Researcher: The target is a BFN domain-containing protein from Planctomycetota, possibly just one domain of it: MVSSVVSSHDMTFGFLTVCTTANVGMFGGYLLVDITGRPLEFHCTAPLRVTRAQEILYGATLQRYLHGEQIGGPLLKATKLTPVAVLTDRELLLHARSHGASPVVAIQETDSQDKEEEFMSLGTFQLRPHEKDMSKIDQLRPHFESLSSSIELAEPFDRIRAAIDEAQNH

The starting binder is an antibody Fv: VH: QVQLQQSGAELVKPGASVKLSCKASGYMLSGSNLYWVKQRPGQGLEWIGEIISFIETANFNEKFKSKATLTVDKSSSTAYMQLSSLTSEDSAVYYCTRDFTRKYWGQGTLVTVSA VL: DIQMTQSPASLSVSVGETVTITCRASENIYFELAWYQQKQGKSPQLLVYAGEKSIDGVPSRFSGSGSGTQYSLKINSLQSEDFGSYYCQHSSFRHATFGGGTKLEIK

Folding the sequences together gives this model.
């Protein structure tokens, strides 16, 4: 019998966000890092186009479709890595969850005294998992704590947006 | 827990300069960008610019490009805005706000330019 | 640069009425629009982001909608605490613009 042990050194995390750049449009960006926050992979969508027909056909569901299907789907499928979790600074990107195996968790800064009962707190962040991942959030806490000791959890989202902007202006 | 504490009111003469501060606590200043916003009495909000903390680079509304200078001091977790060549048009409340979620605003700093 | 046109500039209404405030962008802004409320003497407070997503704790009578170049904030059944100023804001990487504002006054 062969068994394998996965150490914390093999853990990866995903950071998923959106970016709009002047004169070009809306993009999705996805950065995978190791436990120390070192970049491993970066993926970006082509510019999204929203047609009038799509506005009519999707109506109130348009943003769910854009974030889940046009951004989340391609980006979560772009890697062979299986991150411990995918973090996002956009709650709408929770709709990407169905396109990958990893938990998807939105982060939001809030006062610790305004905590929602169903969401985990980590420093100044409140972590809102996708509903399919609610039971997993406690298992993930030590991993998020380890990652946050190496990096500021909000910073990768701004780096993704800056990288997208730089790529589009050249 | 996240707080943006701004410096106190300023009464200054035309032609002078003033440096306003915005001290961040409850997060690392390098973790997000900071916006600066102007509001004259009885008027609307105007975006002055932003400082991108991790590379310490500023972007400005063209109207304010020659008026304002944005900097950060990461060691003190404090962002600064210097306003130069003050006129009565610069009399306003100035806000800083955190770019991440934009839920956290400073309390504002009143600048009064009086001859 | 993207220009934001907010209307109306002011509105005098009674408690219990429904109000719609509109922002029009000079080009497609891809839902990168926020709505703020500002009470006199206070900092602005975020109500809605991404055109339609309400911040936790915002009363359900506030709702955002829109796409492309046109976005709206609707306030159903106004309460006395809803009077004040409202602003839309577009932001993209390295750029932001506020609408001109709407003063919502009690009739």
């Amino acid at each position: 019998m062969v068994s394998s042990v996965v150490s914390s050194h093999d853990m990866t995390f995903g950071f998923l966000t959106v970016c709009t750049t002047a004169n070009v449009g809306m993009f999705g960006g996805y950065l995978l890092v190791d436990i120390t926050g070192r970049p491993l992979e970066f993926h970006c969508t082509a510019p999204l186009r929203v047609t009038r027909a799509q506005e009519i056909l999707y109506g109130a569901t348009l943003q769910r479709y854009l974030h889940g299907e046009q951004i989340g789907g391609p980006l979560l499928k772009a890697t062979k890595l299986t991150p411990v979790a995918v973090l996002t600074d956009r709650e709408l990107l929770l709709h990407a969850r169905s396109h990958g195996a990893s938990p998807v968790v939105a982060i939001q800064e809030t006062d610790s005294q305004d905590k929602e009962e169903e969401f985990m707190s980590l420093g100044t962040f409140q972590l809102r998992p996708h509903e399919k991942d609610m039971s997993k959030i406690d298992q993930l806490r030590p991993h998020f704590e380890s990652l946050s000791s190496s990096i500021e959890l909000a910073e990768p989202f701004d780096r993704i947006r800056a990288a997208i902007d730089e790529a589009q202006n050249h | 827990q996240v707080q943006l504490q701004q410096s106190g009111a300023e009464l200054v003469k035309p032609g002078a300069s003033v440096k306003l501060s915005c001290k961040a606590s409850g997060y690392m200043l390098s973790g997000s960008n900071l916006y600066w916003v102007k509001q004259r009495p009885g008027q609307g909000l105007e975006w002055i610019g932003e400082i991108i903390s991790f590379i310490e680079t500023a972007n400005f509304n063209e109207k304010f490009k020659s008026k304002a200078t944005l900097t950060v001091d990461k060691s003190s977790s404090t962002a600064y805005m210097q306003l130069s060549s003050l006129t009565s048009e610069d009399s306003a409340v100035y806000y800083c706000t955190r770019d991440f979620t934009r839920k956290y605003w400073g309390q504002g700093t009143l600048v009064t330019v009086s001859a | 640069d993207i220009q934001m046109t907010q209307s109306p500039a002011s509105l005098s209404v009674s408690v219990g009425e429904t109000v719609t405030i509109t922002c029009r962008a000079s080009e497609n802004i891809y839902f990168e629009l926020a709505w703020y409320q500002q009470k006199q003497g206070k900092s602005p407070q975020l109500l809605v982001y991404a055109g339609e997503k309400s911040i936790d704790g915002v009363p359900s009578r506030f709702s955002g909608s829109g796409s492309g170049t046109q976005y709206s904030l609707k306030i159903n059944s106004l309460q006395s605490e809803d009077f004040g100023s409202y602003y839309c804001q577009h932001s993209s990487f390295r750029h932001a613009t506020f609408g001109g504002g709407t003063k919502l006054e009690i009739k």

Where does it sit?

Modeller: Across an acid-rich helical stretch, around A154 to D165, and strands and loops that include T20, D89 and E109. Binder residues carry HC or LC for heavy or light chain, numbered sequentially along each; the rest are the target's. All structures and binding effects here are computed from modelled interfaces, not measured.

Researcher: HC F100 packs against D89, I107, E109, F125 and A154. LC E32 bonds to T20 and R90, LC E52 to Q63, and LC F93 touches T20, R161, A162 and D165. What about HC F100L with LC E32L/E52Q/F93G?

Modeller: That design is predicted to bind much more weakly, with no reliable placement. Losing two rings and a salt bridge together may be too much, so the starting design stays as the template we build on.

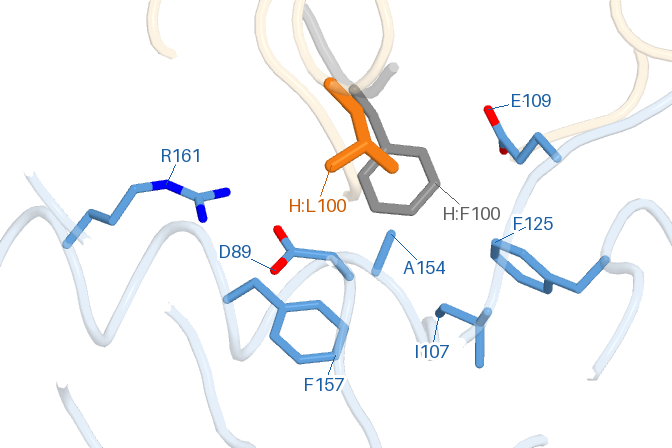
HC F100L overlaid on the earlier pose near I107, F125 and A154, with the old side chain gray, the new orange and target residues blue. Each close-up shows one of several predicted models, with close polar atoms joined by dashes; some don't hold up in repeat predictions, and the text doesn't count them.

Researcher: HC G31 grazes E152, A154, E155 and D158, and HC S32 only brushes D158. What does HC G31S/S32Y do?

Modeller: It is predicted to weaken binding greatly. No dependable pose emerges, so contacts cannot explain it; perhaps the added bulk fits poorly in this arrangement.

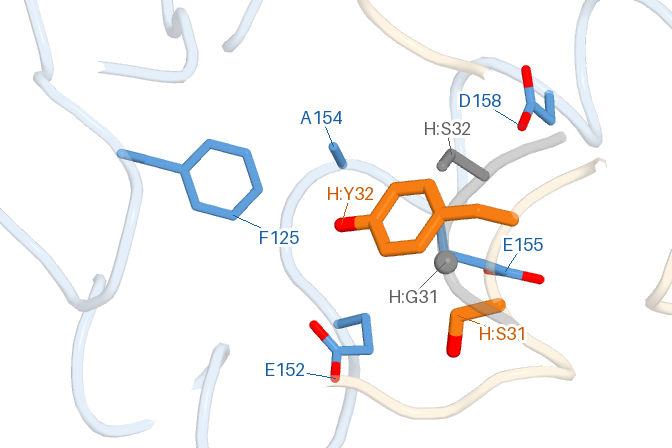
HC G31S/S32Y beside E152, A154, E155 and D158.

Researcher: LC Y30 lies against G25 and M26, and LC S92 against T20. And LC Y30R/S92E?

Modeller: The pair is predicted to bind far more weakly, again without a settled position. Charges may suit these uncharged contacts badly, though neither substitution is isolated.

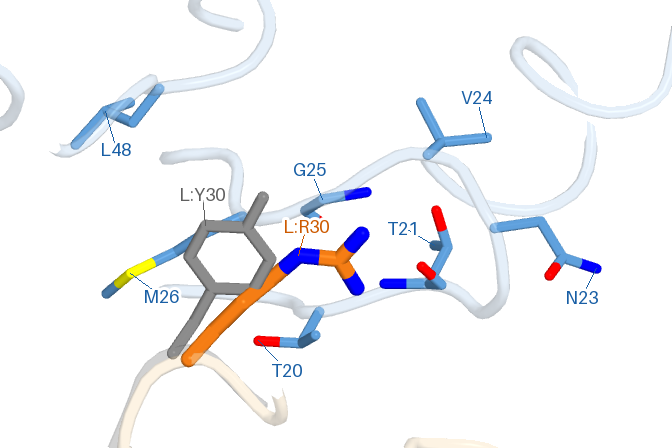
LC Y30R overlaid on the earlier pose near T20, G25 and M26.

Researcher: HC S30 skims E155, while HC F54 rests on D158 and R159. How does HC S30D/F54V fare?

Modeller: Predicted binding is about the same, and the template stays. The aspartate makes no lasting contact, while the valine covers E155, D158 and R159, suggesting that a ring is optional there.

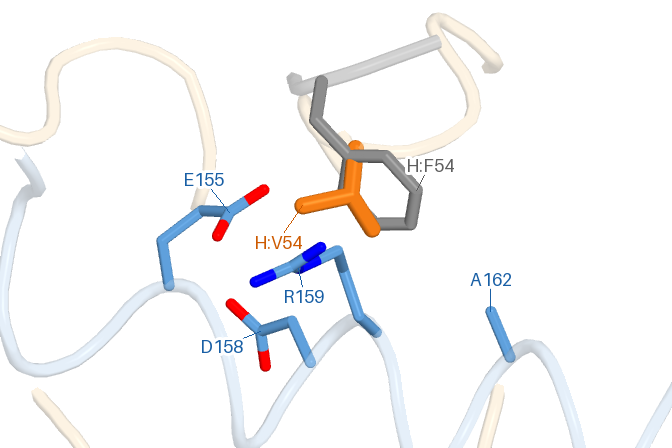
HC F54V beside E155, D158 and R159.

Researcher: Take HC S32Y/I52Y/T101H with LC F93L. HC S32 grazes D158, HC I52 has no steady contact, HC T101 brushes E109, and LC F93 meets T20, R161, A162 and D165.

Modeller: This design is predicted to bind more tightly and becomes the template. The pose shifts. HC Y32 hydrogen-bonds to E152 and packs on A154, HC Y52 covers A162, and HC H101 just reaches D89 and R90. LC L93 keeps the backbone bond to T20 and adds C19 and I164, nonpolar partners that suit leucine. The shift may accommodate HC Y32, which earlier came with a predicted loss, but the credit is shared.

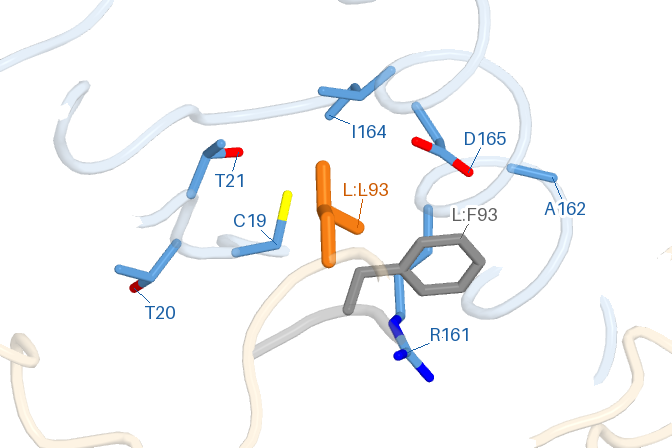
LC F93L among C19, T20, R161, I164 and D165.

Researcher: HC G31 now skims E152, E155 and D158, and LC F31 packs against Q63 and L92. What of HC G31S with LC F31L?

Modeller: Together they are predicted to strengthen binding, and both are carried forward. The serine packs on E152 and E155, the leucine retains only Q63, and HC Y52 gains a hydrogen bond to D165. A small polar side chain plausibly suits that acidic surface. Since HC S31 and Y32 fared badly in the starting design, their surroundings seem to matter.

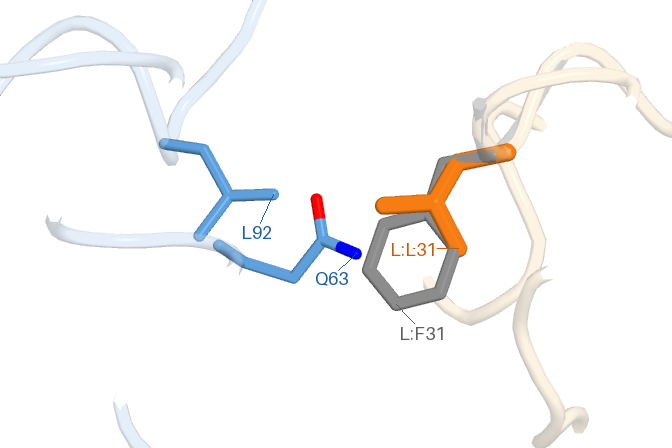
LC F31L beside Q63 and L92.

Researcher: Consider HC Y32T/F54Q/F100L with LC D56H. HC Y32 covers E152, A154 and E155; HC F54 covers D158, R159 and A162; HC F100 fills the pocket around I107, F125 and F157; and LC D56 bonds to T110.

Modeller: They are predicted to weaken binding sharply. The threonine, glutamine and histidine hardly reach the target, and the leucine keeps only E109, F125 and A154. Lost packing at several sites is the likely cause.

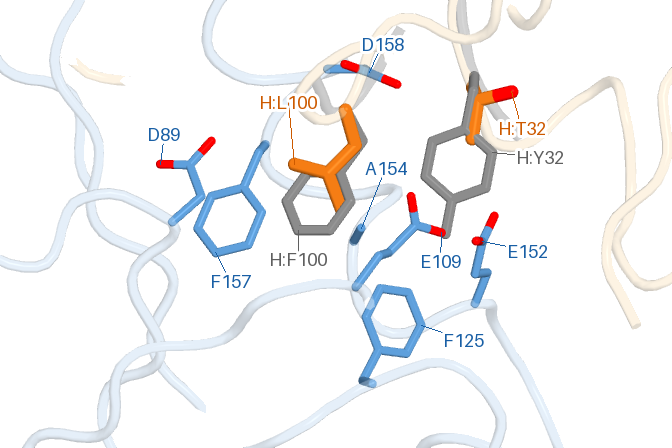
HC Y32T/F100L near E109, F125, A154 and D158.

Researcher: With HC Y32 and F100 placed as before, LC K53 salt-bridged to E91 but near R128, and LC S92 on T20, what about HC Y32S/F100Y with LC K53T/S92P?

Modeller: Little change is predicted, so the template stands. The serine and proline make only glancing contact, and the threonine touches E91 with neither the salt bridge nor the repulsion. HC Y100 keeps much of the pocket and hydrogen-bonds to the I107 backbone, which may offset the losses.

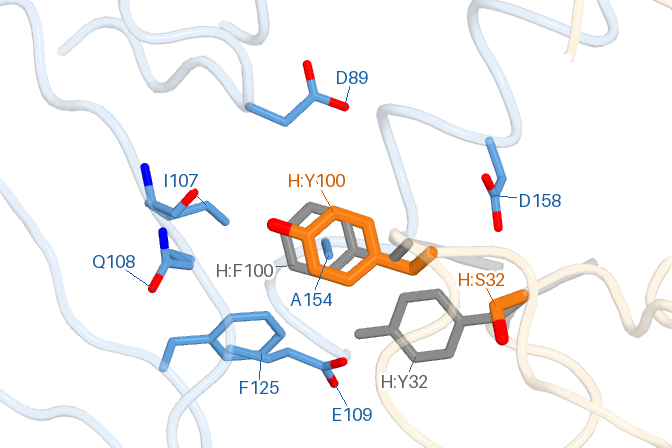
HC Y32S/F100Y near I107, F125, A154 and D158.

Researcher: HC S31 touches E152 and E155, HC N33 bonds to D158 through its backbone, HC F54 covers D158, R159 and A162, and HC R98 pairs with E109. What happens with HC S31M/N33V/F54Y/R98F?

Modeller: The design is predicted to bind much more weakly and finds no trustworthy pose. Trading a salt bridge and small polar groups for hydrophobic ones probably suits this acidic face poorly.

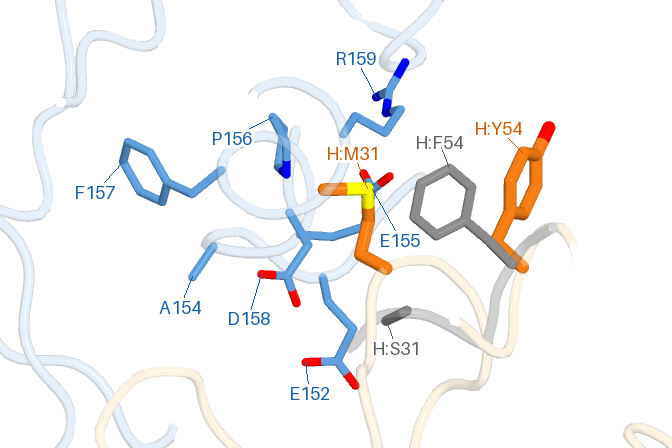
HC S31M/F54Y overlaid on the earlier pose near E152, E155, D158 and R159.

Researcher: HC T57 makes no consistent contact, and HC K103 forms a salt bridge with D111. And HC T57K/K103R?

Modeller: These are predicted to strengthen binding, giving a new template. The lysine bridges to D165 and E166. The arginine trades D111 for packing on E109 and T110 and a hydrogen bond to the E109 backbone. HC Y52 loses its bond to D165, while LC R94 gains one to N169. Added positive charge beside the acidic helix probably helps, though either substitution could contribute.

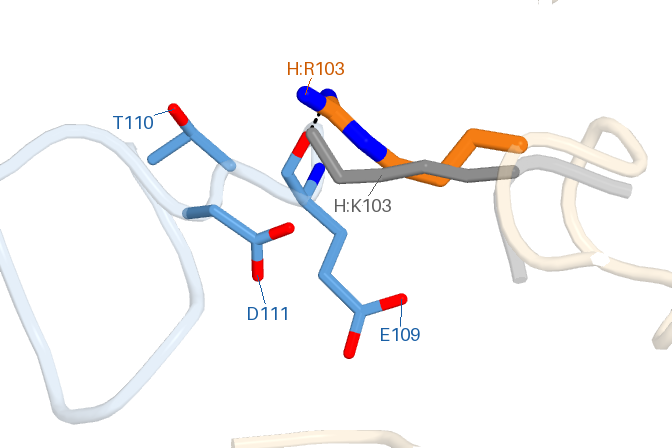
HC K103R beside E109, T110 and D111.

Researcher: HC D99 sits near the like-charged D158, and LC I29 grazes T20. What does HC D99Y with LC I29T give?

Modeller: Predicted binding hardly moves, and neither is kept. The tyrosine finds no stable partner, and the threonine still grazes T20. Relief of repulsion and a new salt bridge from HC R102 to D111 may be cancelled by HC F100 losing I107, Q108 and E109.

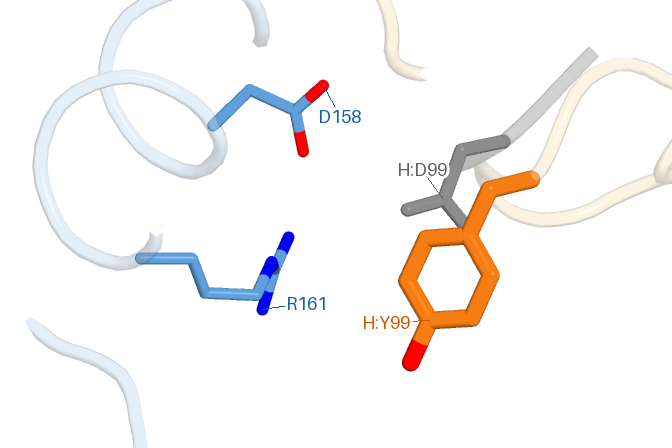
HC D99Y near D158 and R161.

Researcher: HC N33 has its backbone bond to D158, while LC R94 pairs with D165 and hydrogen-bonds to N169. How about HC N33S with LC R94G?

Modeller: It is predicted to bind about as tightly as the template, which remains. The serine adds a side-chain bond to D158, and the glycine scarcely meets D165. The new bond may compensate, or the salt bridge may matter little with HC K57 also paired to D165.

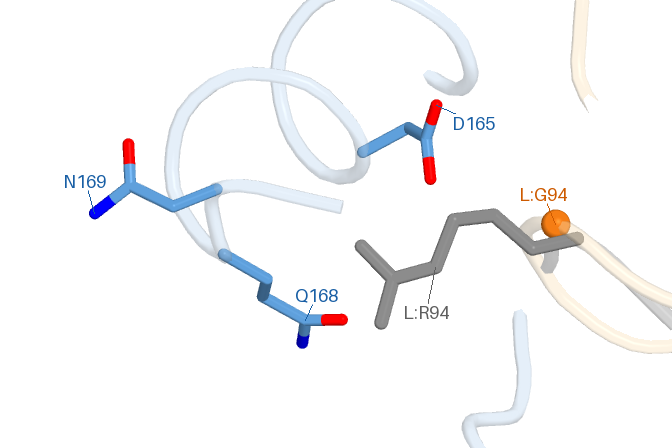
LC R94G near D165, Q168 and N169.

Researcher: And HC I55T with LC R94K? HC I55 only brushes A162, and LC R94 holds D165 and N169.

Modeller: No real difference is predicted, so the template is unchanged. The threonine has no regular contact. The lysine preserves the salt bridge and bonds to the D165 backbone instead of N169, apparently an even trade.

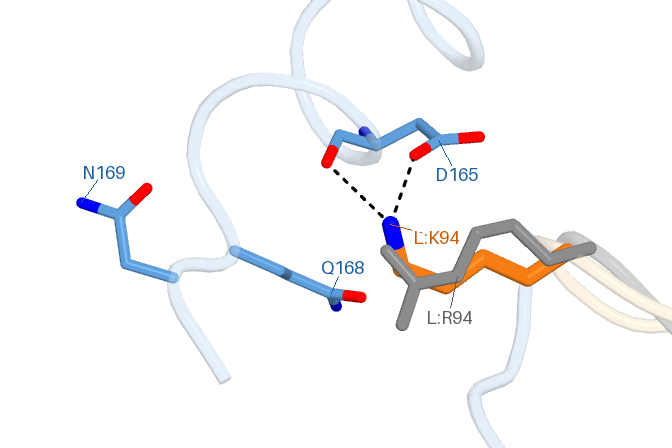
LC R94K near D165, Q168 and N169.

Researcher: HC Y32 packs on E152, A154 and E155, and HC F100 spans the pocket from D89 to F157. What about HC Y32S/F100L?

Modeller: The pair is predicted to weaken binding and is not kept. The serine just grazes D158, and the leucine retains only E109 and F125. HC Y32S caused no net loss in the design containing HC F100Y, which points toward the missing ring at HC 100, although other substitutions differed too.

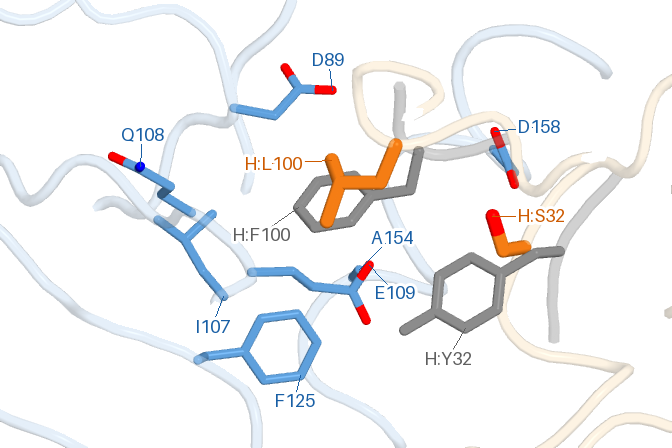
HC Y32S/F100L near E109, F125, A154 and D158.

Researcher: Which design comes out best overall?

Modeller: The one combining HC G31S/S32Y/I52Y/T57K/T101H/K103R with LC F31L/F93L, predicted to bind far more tightly than the start through a confidently modelled interface: VH: QVQLQQSGAELVKPGASVKLSCKASGYMLSSYNLYWVKQRPGQGLEWIGEIYSFIEKANFNEKFKSKATLTVDKSSSTAYMQLSSLTSEDSAVYYCTRDFHRRYWGQGTLVTVSA VL: DIQMTQSPASLSVSVGETVTITCRASENIYLELAWYQQKQGKSPQLLVYAGEKSIDGVPSRFSGSGSGTQYSLKINSLQSEDFGSYYCQHSSLRHATFGGGTKLEIK

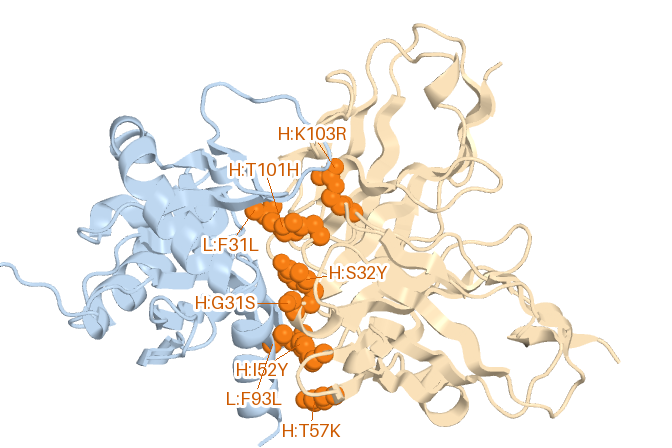
The final complex, with the target pale blue, the binder pale orange and side chains that differ from the start as orange spheres.

Researcher: What does this target want from a binder?

Modeller: The predictions favor an aromatic ring at HC 100, in the pocket lined by I107, F125, A154 and F157. Along the helix they favor serine at HC 31 and tyrosines at HC 32 and 52, in combination with leucine at LC 93 against C19 and I164. Positive side chains suit the acidic patches: HC K57 at D165 and E166, and HC R98 and R103 at E109. LC Y30 and E32 hold the region around T20, while HC 54 and LC 94 appear more tolerant.

Avoid leucine at HC 100, since every design carrying it is predicted to bind more weakly. Be wary too of charging LC 30 and 92 together, or of replacing several polar contacts with hydrophobic ones. These substitutions all came in groups, so each preference is an inference that depends on its neighbours.